# Shaping a minibinder for a rhodanese-like protein

The starting design is a 66-residue minibinder, and its target is a rhodanese-like domain-containing protein from Paraburkholderia.

Target: MYRFEDYDLIIDARSEREYAVDHIPGAINLPVVSNDEYAEVGTLHRTDKMRAYLIGVSYSLKNISRHLDTVIAGRPRHGRVLVYCFRGGKRSRLWFDALDTIGYEVDRLPGGWKGYRRWVNEQLRKLPREFSYVVLSGSTGCGKTRLLDQLEAVGAQVLNLEGARVSPGLGYWCDTWYPAADAEIL

Starting design: QPLPIVIVVPSVDSEDDVEEEFEVRDGDETYYLNILVSPRIDSDGRKYSKVLILDSNGRLTIIRVN

Folding the sequences together gives this model.
């Protein structure tokens, strides 16, 4: 039903503990940090956010390098790779950058594991819904505001990603480590 | 027969990923969409946007926009 059949490799960049609880079927666990490293970074983040950020990135780069040597190097270069972490694909960004730089066709999963496993009761009480999409792109000043107003007037739902904030990669890591651990080791 | 969901994306000249979660409705029911807009460059050096949409049923839709 919900398959990522177009991907030849699905990387779960979450911790070993998170992967063991549940994961996307067929995903392999190539964590950016170990369980112990995740706990260390999370603990340090409470008292020294900048240092926690630096060591978190340092661990991530070392672990990605090891996974490239031990797992990725033995695989065909042909194919598409999907990378995900817990939410928003944030821990997976370093993975994405590494694979993209090497020349793999790689995507990050929007919303991450949390988005995939949305447990809103509607799945238990609702029929699955298949939506159709129209994507609007264009520069400011092309009459877009009037068009969007007209679309809403006829009942279309408009989802606007123009002006969405872009988080810096380094700051992104700090936010992910602290608030993303609902089951914080501490 | 339902109207398509309209997604407005940034210019292809953006250099950073943009993503957001949205609520959408179908009648009285609420569904969620996680949308990632990923700026890319094809093999000819042309810029495009890759729009990835994950719905709350776990379906992934990919749309390329020039």
């Amino acid at each position: 039903m919900y398959r990522f059949e177009d991907y030849d490799l699905i990387i779960d960049a979450r911790s070993e503990r998170e992967y063991a609880v549940d994961h996307i079927p067929g995903a392999i666990n190539l964590p950016v940090v170990s369980n112990d490293e995740y706990a260390e970074v999370g603990t340090l983040h409470r008292t020294d956010k900048m240092r926690a950020y630096l060591i978190g990135v340092s661990y991530s780069l070392k672990n990605i390098s090891r996974h490239l040597d031990t797992v990725i190097a033995g695989r065909p270069r042909h194919g598409r790779v999907l990378v995900y972490c817990f939410r928003g694909g944030k821990r997976s960004r370093l993975w994405f950058d590494a694979l993209d730089t090497i020349g793999y066709e790689v995507d990050r999963l929007p919303g991450g594991w949390k988005g995939y496993r949305r447990w809103v009761n509607e799945q238990l009480r609702k029929l699955p819904r298949e939506f159709s999409y129209v994507v609007l792109s264009g520069s400011t000043g092309c009459g877009k505001t009037r068009l969007l107003d007209q679309l809403e007037a006829v009942g279309a739902q408009v989802l606007n990603l123009e002006g969405a904030r872009v988080s810096p990669g380094l700051g992104y890591w700090c936010d992910t480590w602290y608030p993303a651990a609902d089951a914080e080791i501490l | 027969q339902p109207l398509p969901i309209v997604i407005v994306v940034p210019s292809v000249d953006s250099e950073d990923d943009v993503e957001e979660e949205f609520e959408v409705r179908d009648g009285d029911e609420t569904y969620y969409l996680n949308i990632l807009v990923s700026p890319r460059i094809d093999s000819d050096g042309r810029k495009y946007s890759k729009v990835l949409i994950l719905d709350s049923n776990g379906r992934l839709t990919i749309i390329r926009v020039n």

All structures and outcomes here come from computation, not from experiment.

The binder's first strand lies between two target strands, pairing through its backbone with S132–L136 and Q157–L161. Its other strands cover hydrophobic patches around target P110 and F131, with salt bridges nearby. Each round mutates the working design, the best so far, and only improvements carry forward.

## Round 1

Problem: If the binder carries E19G and E29F, is binding predicted to strengthen?

Solution: No, it is predicted to weaken sharply. Binder E19 rests against target G88, and E29 pairs with target K126. Both charges go, and glycine may loosen the second strand, but the variant has no reliable pose to inspect.

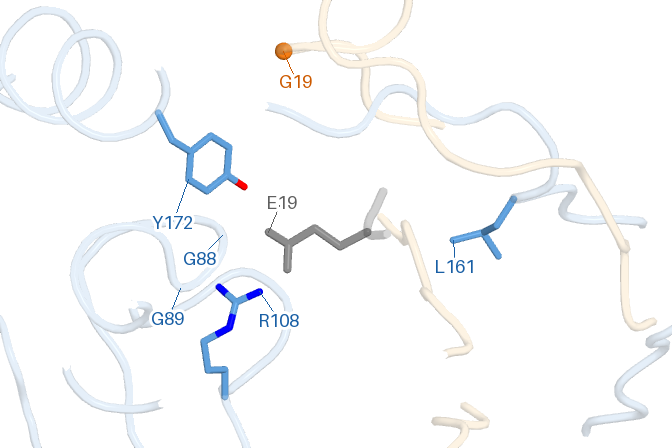
E19G is overlaid on the earlier pose near target G88 and R108, with the old side chain gray, the new orange and target residues blue. Dashes in these pictures mark polar contacts in a single prediction; the text goes by what most predictions agree on, which may be fewer bonds.

## Round 2

Problem: How does the P2L, E21G, T30G variant compare with the working design on predicted binding?

Solution: Far behind, with no trustworthy placement. Binder P2 only grazes target R129, but E21 forms a salt bridge with target R118, and T30's backbone bonds to target K126. Losing that bridge and adding flexible glycines plausibly both hurt.

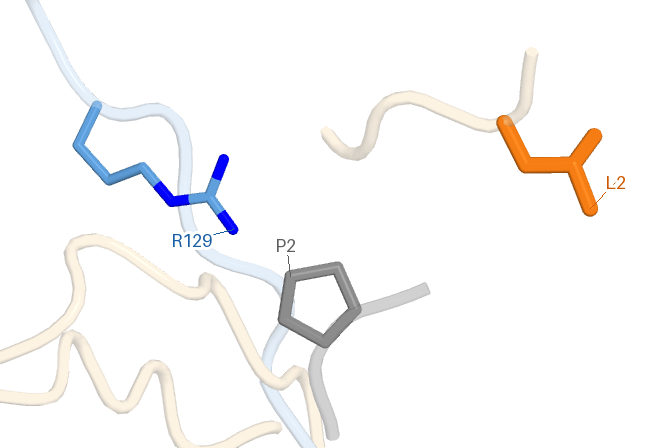
P2L is overlaid on the earlier pose beside target R129.

## Round 3

Problem: Is swapping in Y31H, L52F and R59F expected to improve our hit?

Solution: No, a major setback, and the pose becomes uncertain. Binder Y31 lies against target K126, R129 and F131 and bonds to L127's backbone. Binder L52 covers target D107 and P110, while R59 pairs with target E130, which phenylalanine cannot do. Any of these changes could be responsible.

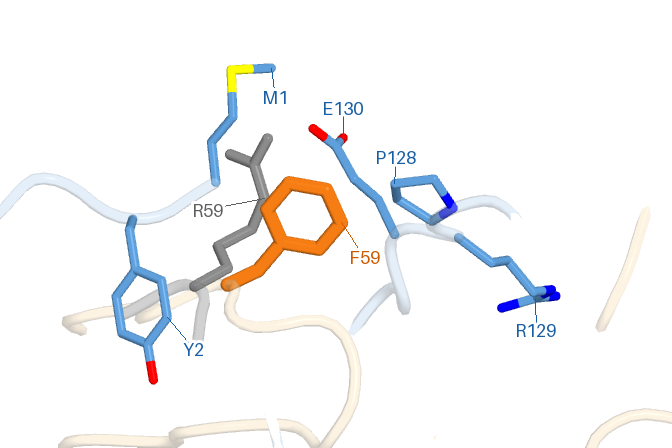
R59F is shown with target Y2, R129 and E130.

## Round 4

Problem: With F22T, V24H and E29P, does predicted binding get stronger?

Solution: No, much weaker, with no dependable pose. Binder F22 and V24 together cover target F131, L159 and L161, a greasy surface that probably suits polar replacements poorly. E29P also removes the salt bridge to target K126.

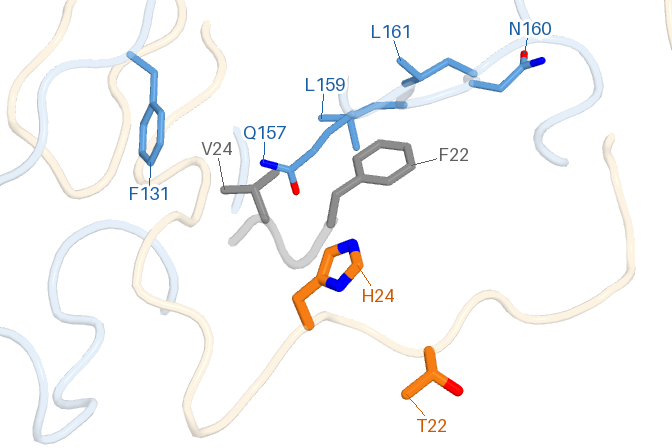
F22T and V24H are overlaid on the earlier pose near target F131, L159 and L161.

## Round 5

Problem: Where does the E20W, L60V variant stand on predicted binding?

Solution: Behind the working design. Binder W20 reaches target L161, A164 and R165, where glutamate made little contact. However, shortening binder L60 gives up target Y7 and P110, and binder V18 and I35 lose target L161. These losses may outweigh the gain.

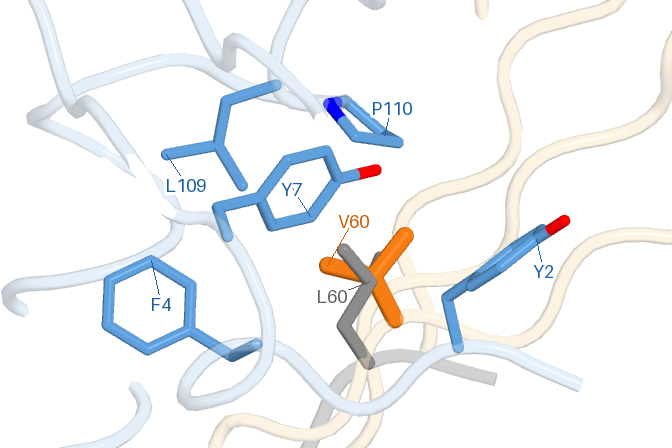
L60V is shown with target F4, Y7 and P110.

## Round 6

Problem: Do N34P and R59N make a better hit in the model?

Solution: No, a far poorer one that cannot be placed with confidence. Binder N34 sits mid-strand against target P110 and G111, where proline, lacking a backbone NH, may disrupt the sheet. R59N removes the charge that pairs with target E130.

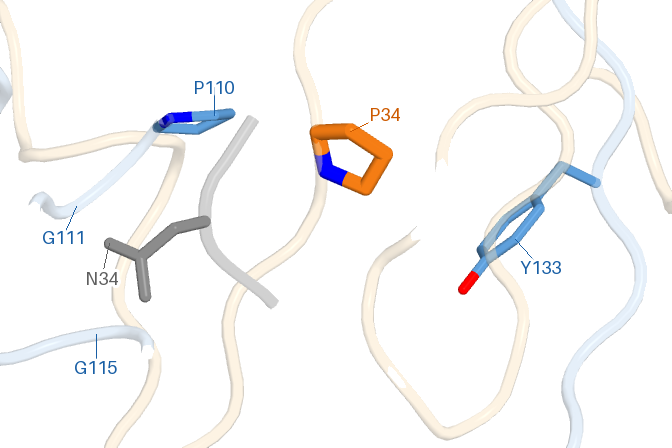
N34P is overlaid on the earlier pose near target P110 and G111.

## Round 7

Problem: If the binder carries V24P and V51Y, is it expected to bind more tightly?

Solution: No, far more weakly, and its pose is unresolved. Proline may distort the strand where binder V24 meets target F131 and L159. Binder V51 only brushes target V135, and tyrosine's bulk might crowd the fold.

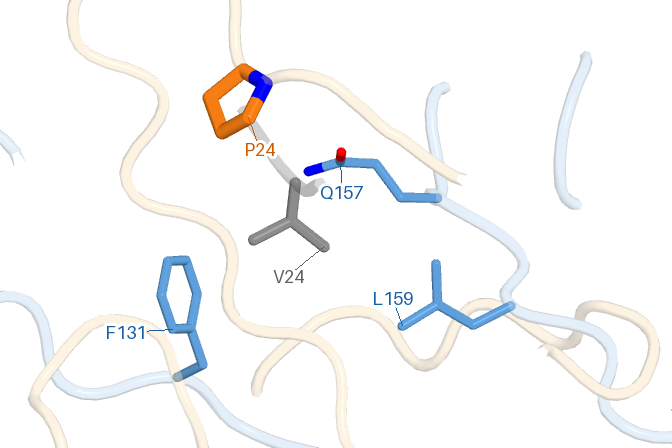
V24P is overlaid on the earlier pose near target F131 and L159.

## Round 8

Problem: How does the E20F, L54Y, L60V variant stack up on computed binding?

Solution: It trails. Binder F20 meets target L161, A164 and V166, and Y54 extends beyond target G115 to F4, Y116 and W119, among others. Yet binder V60 trades its side-chain packing for a backbone bond to target Y2. As in round 5, an aromatic at 20 accompanies L60V, so their effects remain entangled.

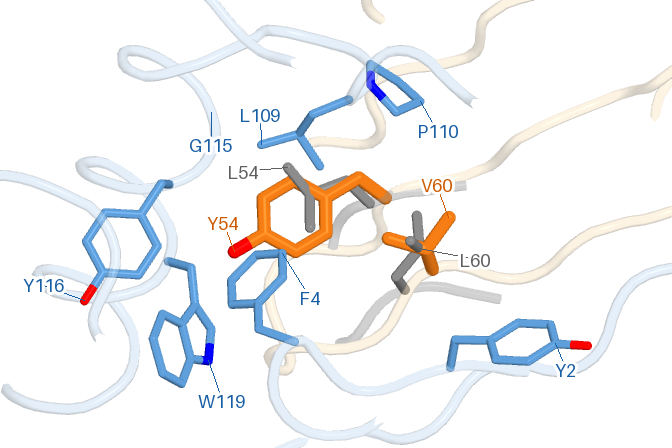
L54Y and L60V are shown with target Y2, F4, G115 and W119.

## Round 9

Problem: Is adopting P4K and I5V predicted to improve our hit?

Solution: Yes, and both mutations join the working design. Binder residue 4 moves from target Y133 and V134 to A156, pairing with Q157's backbone. Binder V5 keeps its strand pairing but loses target F131. The binder's N-terminus shifts toward target R129–F131, which may matter more than either side chain.

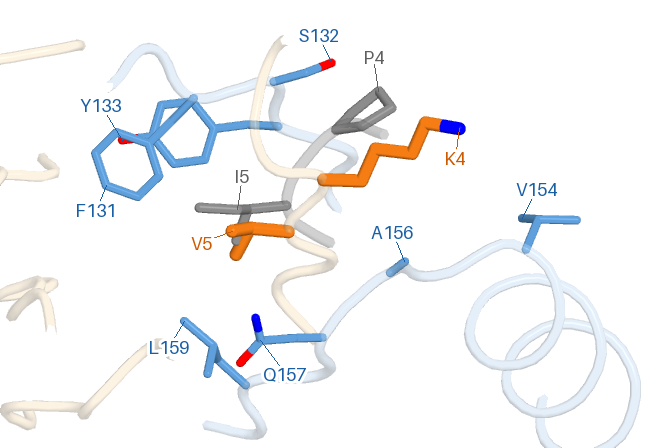
P4K and I5V are shown with target F131, Y133, A156 and Q157.

## Round 10

Problem: With R25K and L54F, does modelled binding strengthen?

Solution: Yes, and both carry forward. Binder K25 keeps the backbone bond to target Q157. Binder F54 retains leucine's contacts with target L109 and G115 and adds F4, Y116 and W119. Filling this aromatic pocket is the likelier explanation, although neither mutation is tested alone.

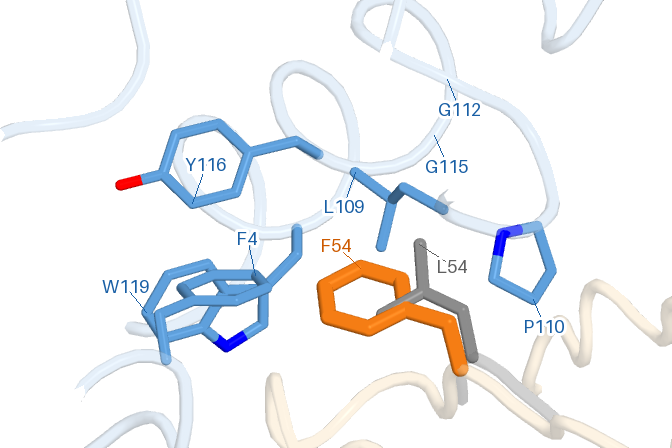
L54F is shown with target F4, L109, G115, Y116 and W119.

## Round 11

Problem: How does the L3I, N34D variant compare on predicted binding?

Solution: It falls behind. Binder I3 preserves leucine's contacts along target R129–S132. Binder D34 stays against target P110 and G111 and gains a salt bridge to R118. The contacts leave the decline unexplained, though partly burying a charge can be costly.

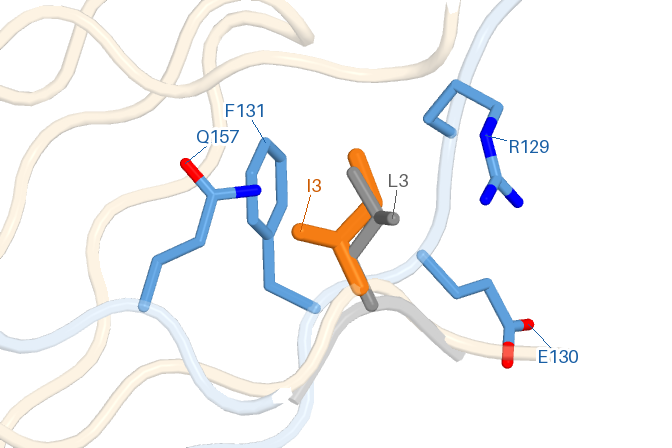
L3I is shown with target R129, E130 and F131.

## Round 12

Problem: Would Q1K and I63Q give a better hit, as computed?

Solution: No, a large step back. Binder K1 keeps the backbone bond to target R129, but Q63 nearly loses touch with target Y133 and V135, which isoleucine covers. That patch appears to need a hydrophobic partner.

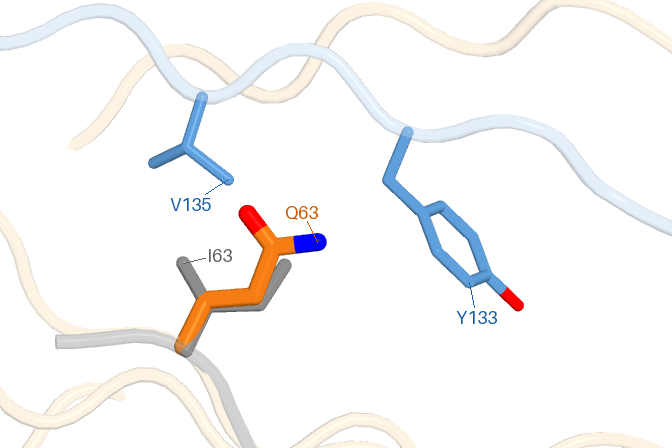
I63Q is shown with target Y133 and V135.

## Round 13

Problem: If the binder carries L3I, S38E and L52T, is stronger binding expected?

Solution: Yes, and the working design takes all three. Binder I3 keeps the same contacts. Binder S38 only skims target F96, whereas E38 forms a salt bridge with target R108. Binder T52 holds target P110 but leaves D107, and binder R40 switches from target D107 to D100. Better charge pairing may explain the gain.

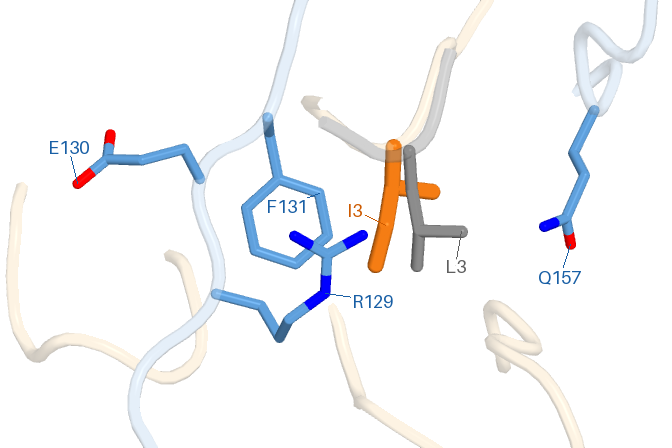
L3I is shown beside target R129, F131 and Q157.

## Round 14

Problem: Where does the V8M, L36T variant stand on modelled binding?

Solution: Far behind. Binder M8 keeps valine's contacts, including target L148, and adds V158, but methionine is more flexible and less suited to a strand. Binder T36 loses target R108, and binder E19 loses target P110 and G111. Either mutation could be at fault.

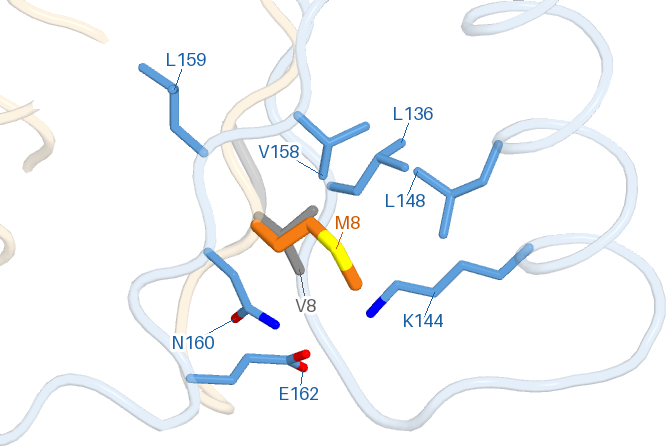
V8M is shown with target L148, V158 and E162.

## Round 15

Problem: Is switching to I3V and L60A predicted to improve our hit?

Solution: No, a severe setback. Binder V3 keeps isoleucine's partners, while A60 retains the backbone bond to target Y2 but loses L109. Every variant that shortens binder L60 fares worse, suggesting its bulk matters, though other mutations always come along.

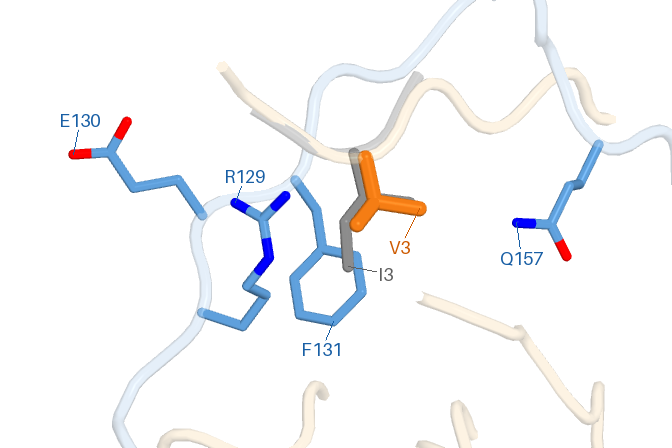
I3V is shown with target R129, E130 and F131.

## Round 16

Problem: With I3L, N34D and T52L, does computed binding get stronger?

Solution: No, it weakens. Binder L3 keeps the same contacts, L52 regains target D107, and D34 again pairs with target R118. N34D is shared with round 11, making it a suspect despite its salt bridge, but undoing L52T may contribute.

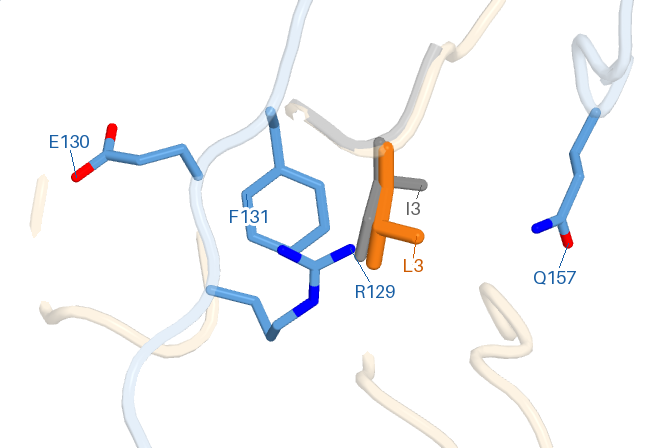
I3L is shown with target R129, E130 and F131.

## Round 17

Problem: How does the K4P, V5I variant compare on predicted binding?

Solution: Roughly level, so the working design stays. Binder P4 keeps lysine's contacts with target A156 and Q157, and I5 regains target F131. Reversing round 9 now costs little, suggesting that strand placement matters more than these side chains.

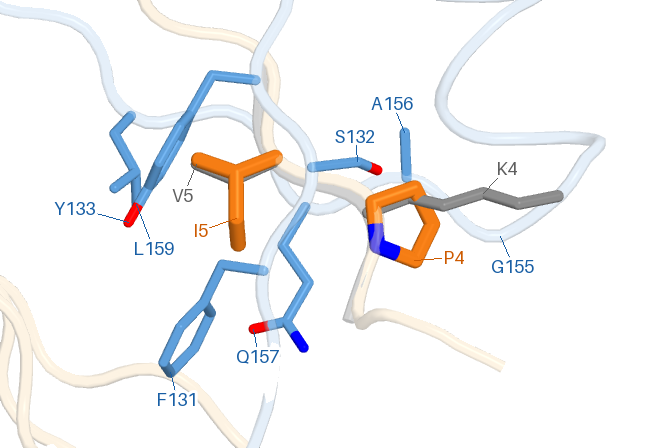
K4P and V5I are shown with target F131, A156 and Q157.

## Round 18

Problem: Are I3F and Y31F expected to make a better hit?

Solution: No, a much worse one. Binder F3 leaves target R129 for Q157, and binder Q1 loses its bond to target R129. Binder F31 keeps its packing but lacks the hydroxyl to bond with target L127's backbone. Both changes plausibly loosen the hold on this loop.

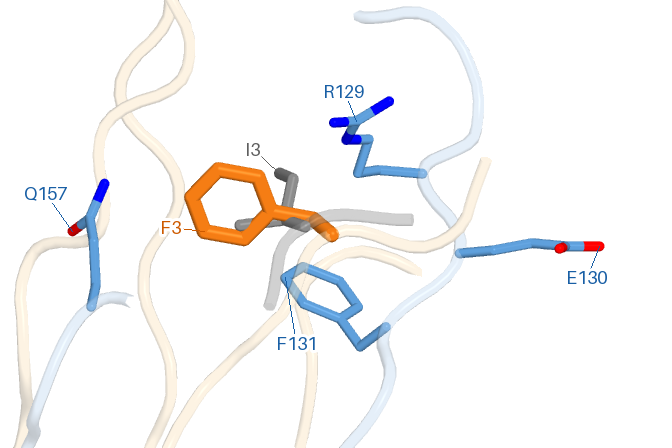
I3F is shown with target R129, F131 and Q157.

## What this target wants

The best design comes from round 13 and carries L3I, P4K, I5V, R25K, S38E, L52T and L54F. It is predicted to bind far better than the start, with a confidently modelled interface.

Final design: QPIKVVIVVPSVDSEDDVEEEFEVKDGDETYYLNILVEPRIDSDGRKYSKVTIFDSNGRLTIIRVN

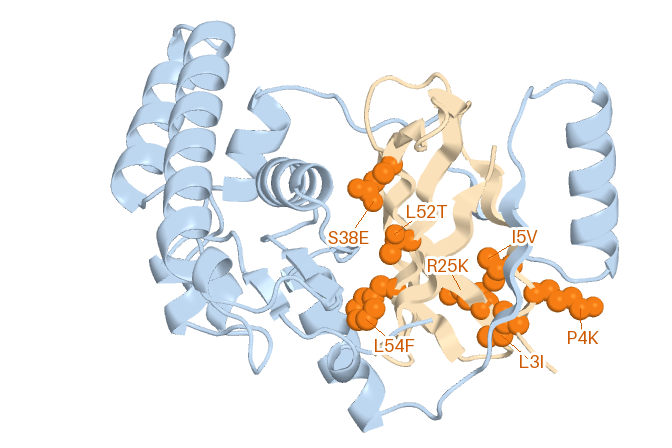
The final complex shows the target in pale blue, the binder in pale orange and side chains that differ from the start as orange spheres.

The predictions favor a first strand, binder positions 3–9, paired with both target strands, with a medium aliphatic residue at 3, valine at 8 and some freedom at 4 and 5. They favor hydrophobic binder residues on the target's greasy patches: F22 and V24 over target L159, F54 beside target F4 and W119, L60 against target L109, and I63 over target V135.

Among polar contacts, they favor binder Y31's hydroxyl toward target L127, glutamates at binder 21 and 38 facing target R118 and R108, and binder R59 facing target E130. Near target P110, they favor binder N34, L36 and T52.

Because mutations come in groups, each preference is an inference. The predictions argue against glycine or proline in the binder's second and third strands, polar replacements on hydrophobic patches, a smaller residue at binder 60, and aspartate at binder 34.